The target is a RelE/ParE family toxin from Brevundimonas, the toxic half of a bacterial toxin-antitoxin pair.

Target sequence: MNIVSIKNKAVQALFDGADPAKVKGLAPAVAKKIHQQMSFLEAADTIKKVADSFANWKVHELTPRYPGKWSLTVTGNWRLTFYLDKATGEITDMDYEDYH

The binder is a nanobody, a single antibody domain that reaches its target through three loops, CDR1 to CDR3. Residues are numbered straight along each chain, not by an antibody scheme.

Starting design: QVQLVESGGGPVEAGGSLRLSCAASGRTSGIKIMAWFRQAPGKEREFLSVLYFDGDFTSIADSVKGRFTMSRDPAKITVYLQMNGLKPEDTAVYYCAAVDYYPLGGKYGGDVYDDWGQGTQVTVSS

The two are predicted to dock like this:
């Protein structure tokens, strides 16, 4: 799938090649996890393939409130979220959010 | 400090099959992904497939989808490329590559891979 836009500045810095150990606003372990998740999202043809490969990421669509928005567990209550166009494989508005 | 050795190449008739192997040795514990590339004479290196060891995930280039599949040995750092329905245009040197991090924005480009094998020749006769 193709990551087109990122809302979160720390996640954008990781995507642009920042060292996960040095990203302001993210603990090193969290930054490494988000980096891994972005790499797999780019490598996978479908979101189902990501879900099937990593059950512990609890990949799911945030229906009914946010149709087309998806969530991956990063740590605790924190999520990597994004909108996915299944027809194009485009990922937009990627964010790192606290869900309680 | 990773050594990659490809094997299983050779001559094959059109329509035939080959299985390539790539064995990793040395400091292999950090390897995150391995990939297959090929280079035909006078052409640029072409990405074929990638395997992510975490999640046992594979992706394959559209140009060979349905004919080639990538897999791995469950017990060791060794990957395979099963090539079916071979054509004369598949004639190339086939390379294995590895990297110890998760690449972004360029997993199809050879520039992201730090370790390369010496290659194995595949020659498909008509």
């Amino acid at each position: 799938m193709n990551i087109v836009s990122i809302k979160n500045k720390a996640v954008q810095a990781l995507f642009d090649g920042a060292d996960p150990a040095k990203v302001k606003g993210l603990a090193p372990a969290v930054a490494k996890k988000i980096h891994q998740q972005m790499s797999f999202l780019e490598a996978a043809d479908t979101i189902k393939k990501v879900a099937d490969s990593f059950a512990n990421w609890k990949v799911h669509e945030l229906t009914p409130r946010y149709p087309g928005k998806w969530s991956l567990t990063v740590t605790g209550n924190w999520r990597l979220t994004f909108y996915l166009d299944k027809a194009t494989g485009e990922i937009t508005d990627m964010d790192y959010e606290d869900y309680h | 400090q990773v050594q990659l050795v490809e094997s299983g190449g050779g001559p094959v008739e059109a329509g035939g099959s080959l299985r390539l192997s790539c064995a990793a040795s040395g400091r292999t514990s950090g390897i995150k992904i391995m990939a297959w590339f090929r280079q035909a004479p006078g052409k640029e290196r072409e990405f074929l497939s990638v395997l992510y060891f975490d999640g046992d995930f594979t992706s394959i280039a559209d140009s060979v989808k349905g004919r080639f599949t990538m897999s791995r040995d469950p017990a060791k750092i060794t990957v395979y490329l099963q090539m079916n329905g071979l054509k004369p245009e598949d004639t190339a040197v086939y390379y294995c590559a590895a990297v110890d991090y998760y690449p972004l924005g360029g997993k199809y480009g050879g520039d992201v891979y730090d370790d390369w094998g010496q290659g194995t020749q595949v020659t498909v006769s008509s």

Two loops did most of the work in the starting pose, lying over target helices. From CDR2, the binder's Tyr52 and Phe57 packed against the target's Phe40 and Ala43, while Asp54 hydrogen-bonded to Gln36 and Thr58 made a backbone hydrogen bond to Lys49. From CDR3, Leu104 sat among Phe15, His35, Met38 and Ser39. Tyr102, Pro103, Gly105 and Lys107 added hydrogen bonds around it, and Lys65, in the framework, paired with the target's Asp45.

Everything described here, poses and rankings alike, was computed from predicted structures and not measured, so whether any of these designs really binds is unknown. Each candidate was compared with the current lead, which at first was the starting design.

The first candidate carried two CDR2 mutations, F57E and S59Q. Phe57 lay against the target's Phe40, Ala43, Ala44 and Lys49, and Ser59 only grazed Ala43 and Asp45. This candidate ranked far lower, and the lead stayed as it was. The model no longer settled on a reliable placement, so there were no new contacts to read. A plausible reason is that glutamate put a negative charge where an aromatic ring had been packing on greasy side chains, though S59Q may have contributed.

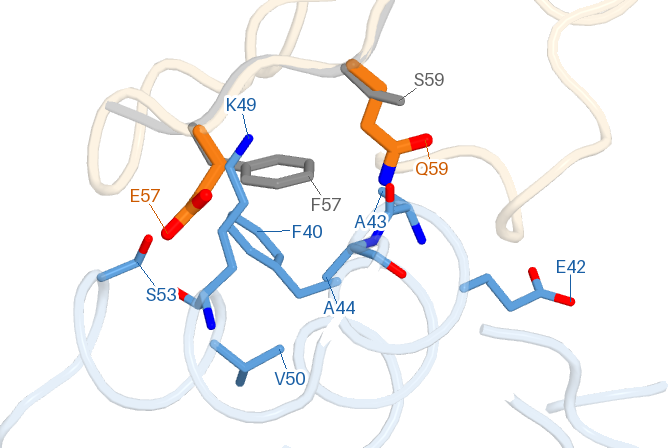
F57E and S59Q laid onto the earlier pose, with the old side chains in gray, the new ones in orange and target residues including Phe40, Ala43, Ala44 and Lys49 in blue. Only one of the repeated predictions is pictured each time, with dashes for its possible hydrogen bonds; the discussion ignores those that don't recur across predictions.

Next came Y52N in CDR2 with K107Y in CDR3. Tyr52 hydrogen-bonded to the target's Ser39 and packed on Ser39, Phe40 and Ala43. Lys107 hydrogen-bonded to the backbone of Glu42 and rested on Ala43. Predicted binding was much weaker, the pose was again unreliable, and neither mutation was kept. Asparagine is small and polar, so it probably could not replace the ring's packing, but the pair cannot be separated.

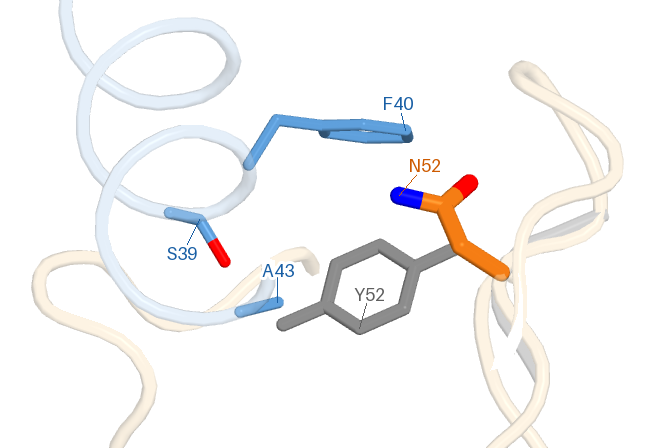
Y52N laid onto the earlier pose, beside the target's Ser39, Phe40 and Ala43.

The next candidate returned to position 52 with Y52F and added G105K in CDR3. Gly105 had contributed only a backbone hydrogen bond to the target's Glu42. The modelled interface improved, and both mutations entered the current lead. Phe52 gave up the hydrogen bond to Ser39 but kept all of the packing. Lys105 kept the backbone bond, packed on Phe15 and formed a salt bridge with Asp16. That pairing of opposite charges is a likely source of the gain, although the two changes were never tested apart.

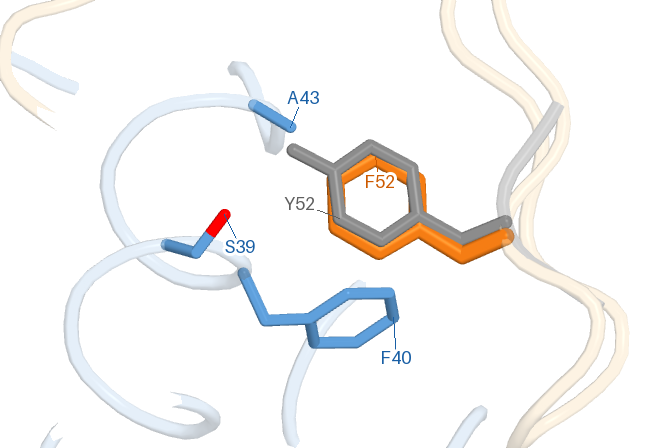
Y52F, next to the target's Ser39, Phe40 and Ala43.

D54L and T58N, both in CDR2, followed. Asp54 hydrogen-bonded to the target's Gln36 and packed on Phe54, while Thr58 by now just brushed Lys49. The candidate ranked higher and became the current lead with both mutations. Leu54 lost the hydrogen bond but packed on Gln36, Phe40 and Phe54, and Asn58 made a backbone hydrogen bond to Lys49. Leucine probably suits this spot because two aromatic residues line it, though some of the credit may belong to Asn58.

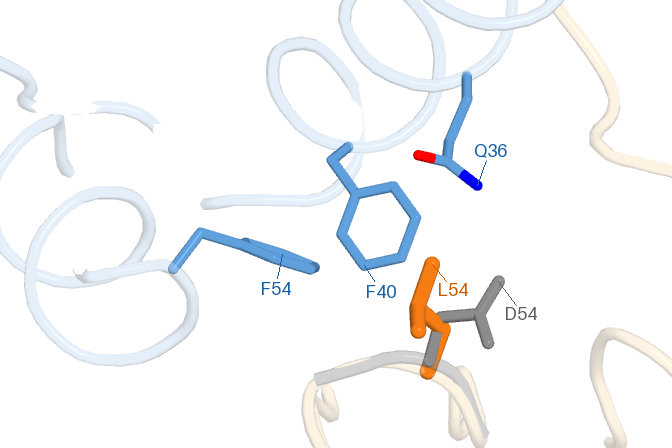
D54L, with the target's Gln36, Phe40 and Phe54.

A single CDR3 mutation, Y102M, came next. Tyr102 made a backbone hydrogen bond to the target's His35, hydrogen-bonded to Gln36, and packed on Gln36 and Phe40. The modelled interface deteriorated badly, and the lead kept its tyrosine. Met102 still packed on Phe40 and made backbone bonds to His35 and Ser39, but all contact with Gln36 was gone. Nearby, Phe52 no longer packed on Ser39, and Ser59 lost a bond to the backbone of Ala43. Methionine has no hydroxyl with which to replace tyrosine's polar contact, which may be part of the cost.

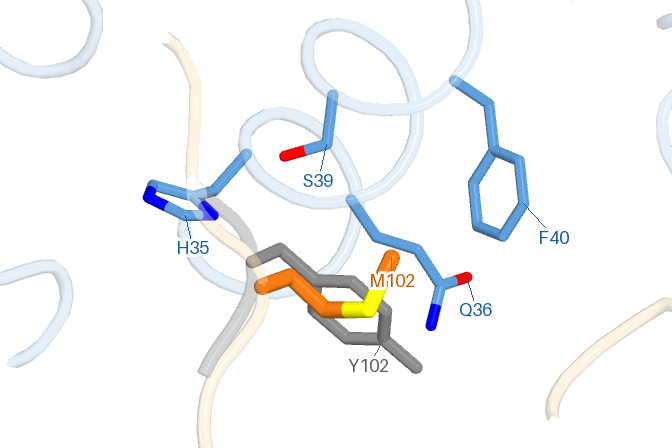
Y102M, near the target's His35, Gln36, Ser39 and Phe40.

Another candidate combined F52Y, which restored the original tyrosine, with Y108G in CDR3. Phe52 packed on the target's Ser39, Phe40 and Ala43, and Tyr108 packed on Ala43. Predicted binding was weaker, and the lead was unchanged. Tyr52 regained its hydrogen bond to Ser39 and still packed on Phe40 and Ala43. Gly108, with no side chain to offer, touched nothing steadily, and Lys105 lost its salt bridge with Asp16. The loss cannot be pinned on either mutation, but the recovered hydrogen bond did not make up for it.

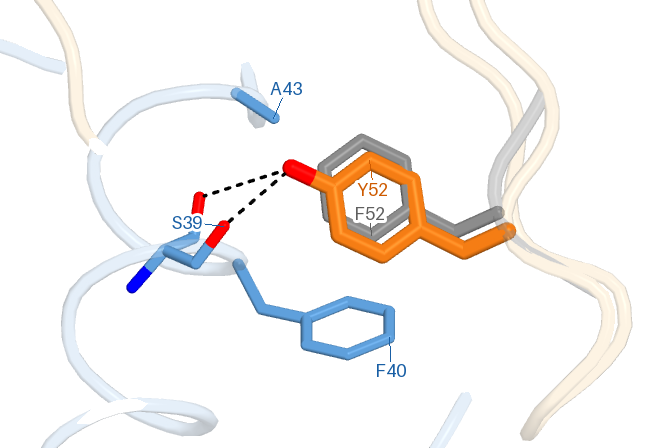
F52Y, beside the target's Ser39, Phe40 and Ala43.

N58T and K105R were then tried together. Asn58 held a backbone hydrogen bond to the target's Lys49. Lys105 packed on Phe15, paired with Asp16 and made a backbone bond to Glu42. The ranking hardly moved, so the current lead was retained. Thr58 merely skimmed Lys49, and Arg105 kept its packing and backbone bond but not the salt bridge. Arginine carries the same positive charge as lysine, which may be why the swap was tolerated here.

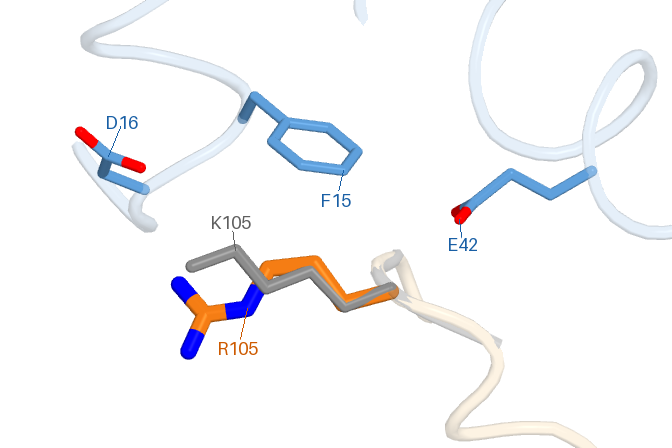
K105R, near the target's Phe15, Asp16 and Glu42.

K105R appeared again, this time with Y108R. The starting contacts were those of Lys105 just described and Tyr108's packing on the target's Ala43. This candidate ranked far lower and was dropped. Arg105 kept every contact the lysine had, including the salt bridge, whereas Arg108 had no steady contact, and Lys107 moved onto Ala43. Suspicion therefore falls on position 108, where a charged chain replaced an aromatic one beside a small greasy residue, but Y108R was not tested alone.

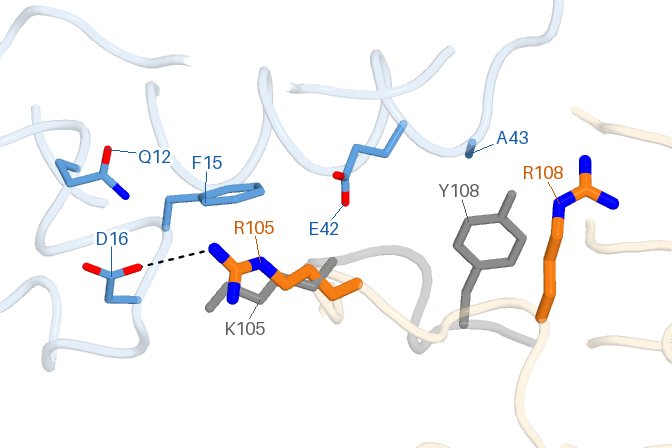
K105R and Y108R, with target residues including Phe15, Asp16, Glu42 and Ala43.

P103G was also paired with K105R. Pro103 made a backbone hydrogen bond to the target's Ser39, and Lys105 had the contacts already given. The modelled interface deteriorated severely, with no dependable pose, and the lead stood. Glycine is much more flexible than proline, so the loop may have lost its shape. That remains a guess, since the two mutations came together.

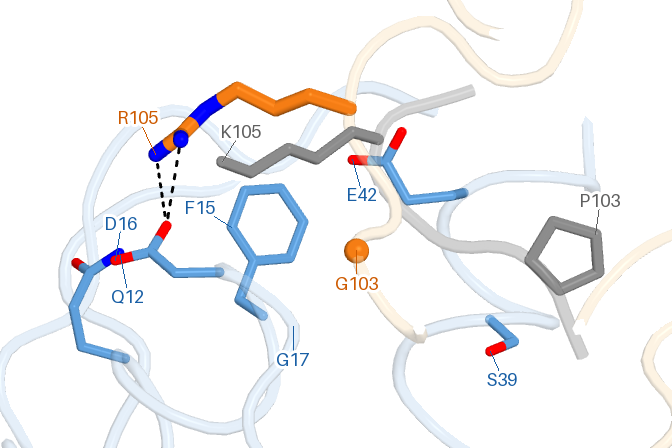
K105R and P103G, with target residues including Phe15, Asp16, Ser39 and Glu42.

The next candidate joined N58W to K105Y, replacing the asparagine with its backbone bond to the target's Lys49 and the lysine that paired with Asp16. Predicted binding was far weaker, and neither mutation was adopted. On paper little was missing: Trp58 kept the backbone bond, and Tyr105 packed on Phe15 and hydrogen-bonded to its backbone, to Asp16 and, through its own backbone, to Glu42. The charge pairing was gone, but the contacts do not account for so large a drop.

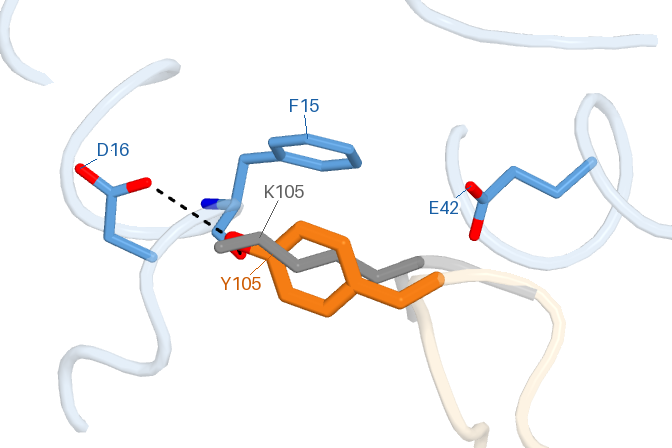
K105Y, near the target's Phe15, Asp16 and Glu42.

D100E changed a CDR3 residue that had no steady contact with the target. The candidate ranked level with the lead, which was kept. Glu100 did not touch the target either. The mutation preserves the negative charge and lengthens the side chain slightly, so a flat result is unsurprising.

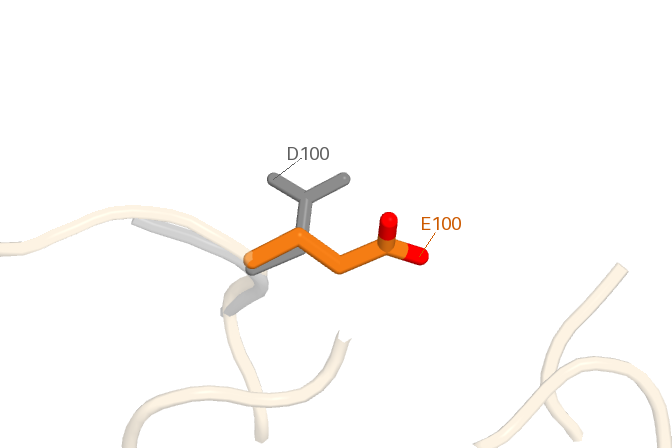
D100E, in a part of CDR3 with no target residue close enough to be drawn.

L104I and G106D altered the middle of CDR3. Leu104 packed on the target's Phe15, His35, Met38 and Ser39, and Gly106 came only marginally close to Glu42. The candidate ranked far lower, leaving the lead intact. Ile104 kept all four packing partners. Asp106 made no steady contact, while Lys105 lost its backbone bond to Glu42 and Tyr108 its packing on Ala43, with Lys107 reaching Ala43 instead. A negative charge brought near Glu42 would be expected to repel it, which makes G106D a reasonable suspect, though not a proven one.

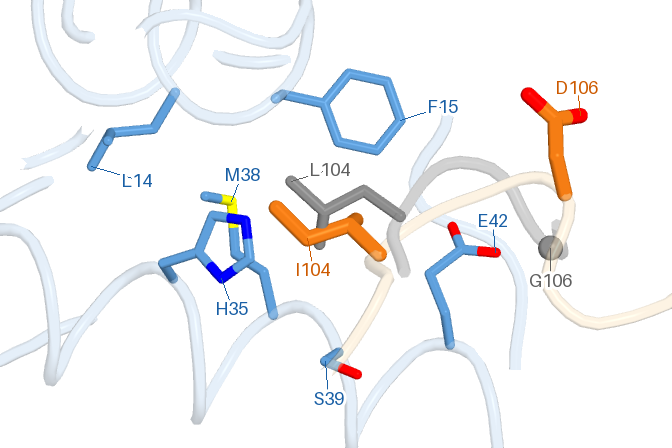
L104I and G106D, with target residues including Phe15, His35, Met38, Ser39 and Glu42.

Two histidines came next, L54H and P103H. Leu54 packed on the target's Gln36, Phe40 and Phe54, and Pro103 held its backbone bond to Ser39. The modelled interface deteriorated sharply, no trustworthy pose emerged, and the lead did not change. Histidine is more polar than leucine and so probably fits less well between two phenylalanines, but P103H could equally be to blame.

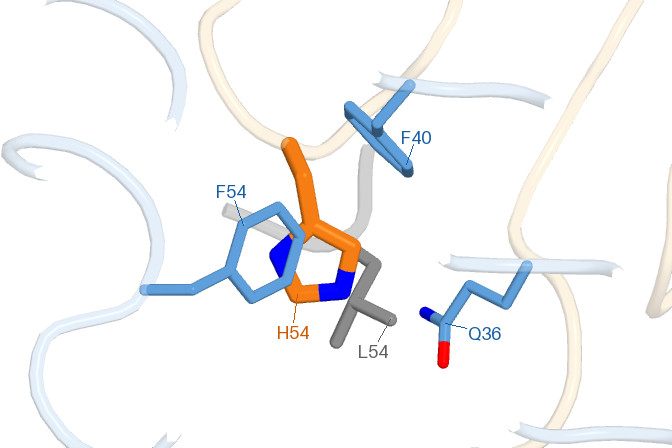
L54H, near the target's Gln36, Phe40 and Phe54.

F52M tested position 52 by itself. Phe52 packed on the target's Ser39, Phe40 and Ala43. Predicted binding was weaker, and phenylalanine stayed in the lead. Met52 still packed on Phe40 and Ala43 but lost Ser39. Methionine is greasy but has no ring, which suggests that the flat aromatic face matters here.

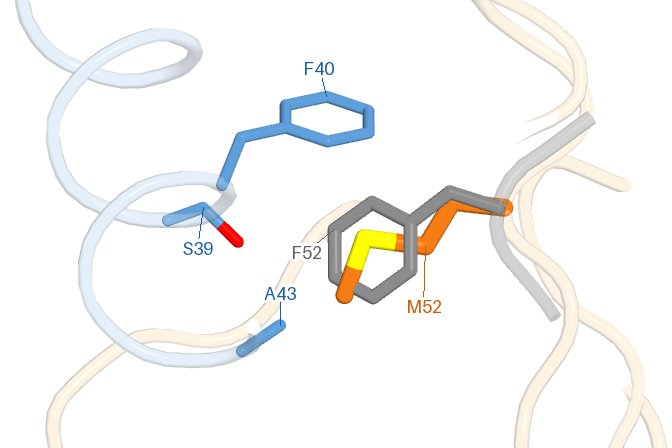
F52M, beside the target's Ser39, Phe40 and Ala43.

P103T isolated the proline, whose one listed contact was the backbone bond to the target's Ser39. The candidate ranked far lower, the pose could not be trusted, and the lead kept Pro103. Since threonine lacks proline's rigid ring, the likeliest explanation is that proline helps to hold the loop in shape.

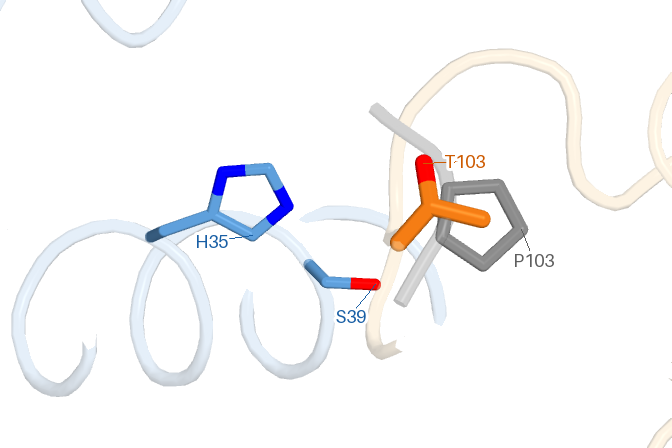
P103T laid onto the earlier pose, near the target's His35 and Ser39.

I33T was a single mutation in CDR1, at a residue with no steady contact with the target. The candidate ranked far higher and became the current lead, now carrying Thr33. The new residue did not touch the target either, yet the interface shifted elsewhere. Phe57 gained packing on the target's Val50, Ser53 and Phe54, while Asn58, Ser59 and Lys65 lost their bonds to Lys49, Ala43 and Asp45. Threonine is smaller and more polar than isoleucine, which may have let the loops settle differently, but the contacts do not show how.

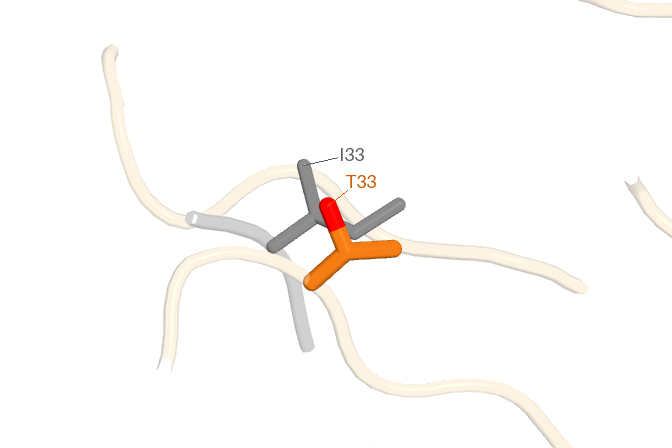
I33T in CDR1, where no target residue is close enough to be drawn.

K105Y then returned, alongside Y108L. In the new pose Lys105 hydrogen-bonded to the target's Asn2 and to the backbones of Met1 and Glu42, kept its own backbone bond to Glu42 and packed there. Tyr108 only skirted Ser39, Glu42 and Ala43. Predicted binding was much weaker, and the lead held. Tyr105 retained the backbone bond and the packing but none of the side-chain hydrogen bonds, and Leu108 touched nothing steadily. New contacts from Gly106 to Glu42 and Lys107 to Phe15 did not compensate. Losing lysine's bonds is a likely cause, though Y108L may share it.

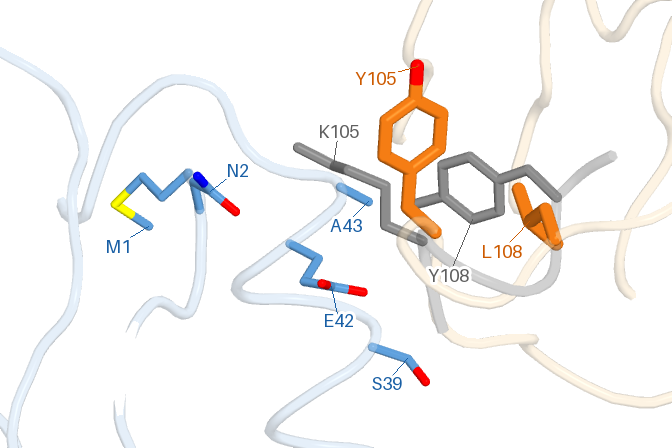
K105Y and Y108L, with the target's Met1, Asn2, Ser39, Glu42 and Ala43.

F52I was another single mutation of the phenylalanine that packed on the target's Ser39, Phe40 and Ala43. The candidate ranked far lower, with no reliable pose, and was not carried forward. Isoleucine is as greasy as methionine but branched and, like it, has no ring, so greasiness alone does not seem to be enough.

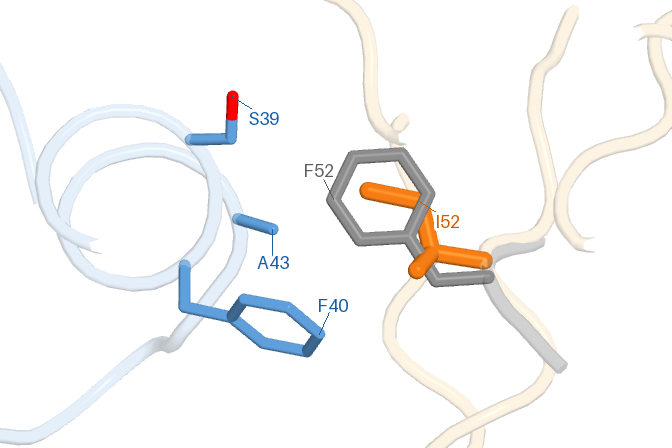
F52I, beside the target's Ser39, Phe40 and Ala43.

That left the design with Y52F, G105K, D54L, T58N and I33T as the overall best, ranked far above the starting point and with a confidently predicted interface.

Final design: QVQLVESGGGPVEAGGSLRLSCAASGRTSGIKTMAWFRQAPGKEREFLSVLFFLGDFNSIADSVKGRFTMSRDPAKITVYLQMNGLKPEDTAVYYCAAVDYYPLKGKYGGDVYDDWGQGTQVTVSS

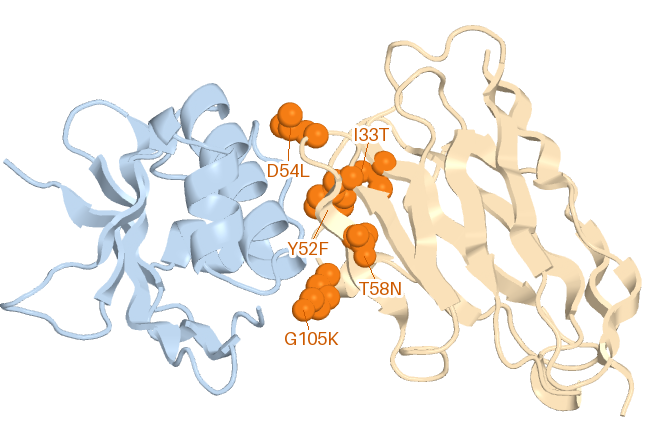
The whole final complex, with the target in pale blue, the binder in pale orange and the side chains that differ from the start as orange spheres.

What the predictions favor on this target is a greasy, largely aromatic CDR2 set against its helices. Position 52 wants a flat ring on Phe40 and Ala43: phenylalanine served best, while methionine and isoleucine, each tested alone, fell short. Position 57 also seems to want phenylalanine, which reaches Phe40, Val50 and Phe54, and glutamate there went with a collapse. Position 54 appears to suit leucine, packed against Phe40 and Phe54, better than a polar side chain, although its neighbors changed at the same time.

In CDR3, the predictions favor keeping Tyr102 and Pro103, since single swaps to methionine and threonine were both very costly. Leu104 fills a pocket formed by Phe15, His35, Met38 and Ser39 and is best left alone, though its only replacement came with another mutation. Position 105 favors a long, positively charged side chain near Glu42 and the start of the target chain. Arginine was tolerated once, while tyrosine failed in both of its pairings. Tyr108 is worth keeping, with the caution that glycine, arginine and leucine were all tried only in company. An added negative charge near Glu42 also looks unwise.

Finally, residues away from the interface deserve attention. Thr33 never touched the target, yet it brought a large predicted gain, while the equally remote D100E made no difference.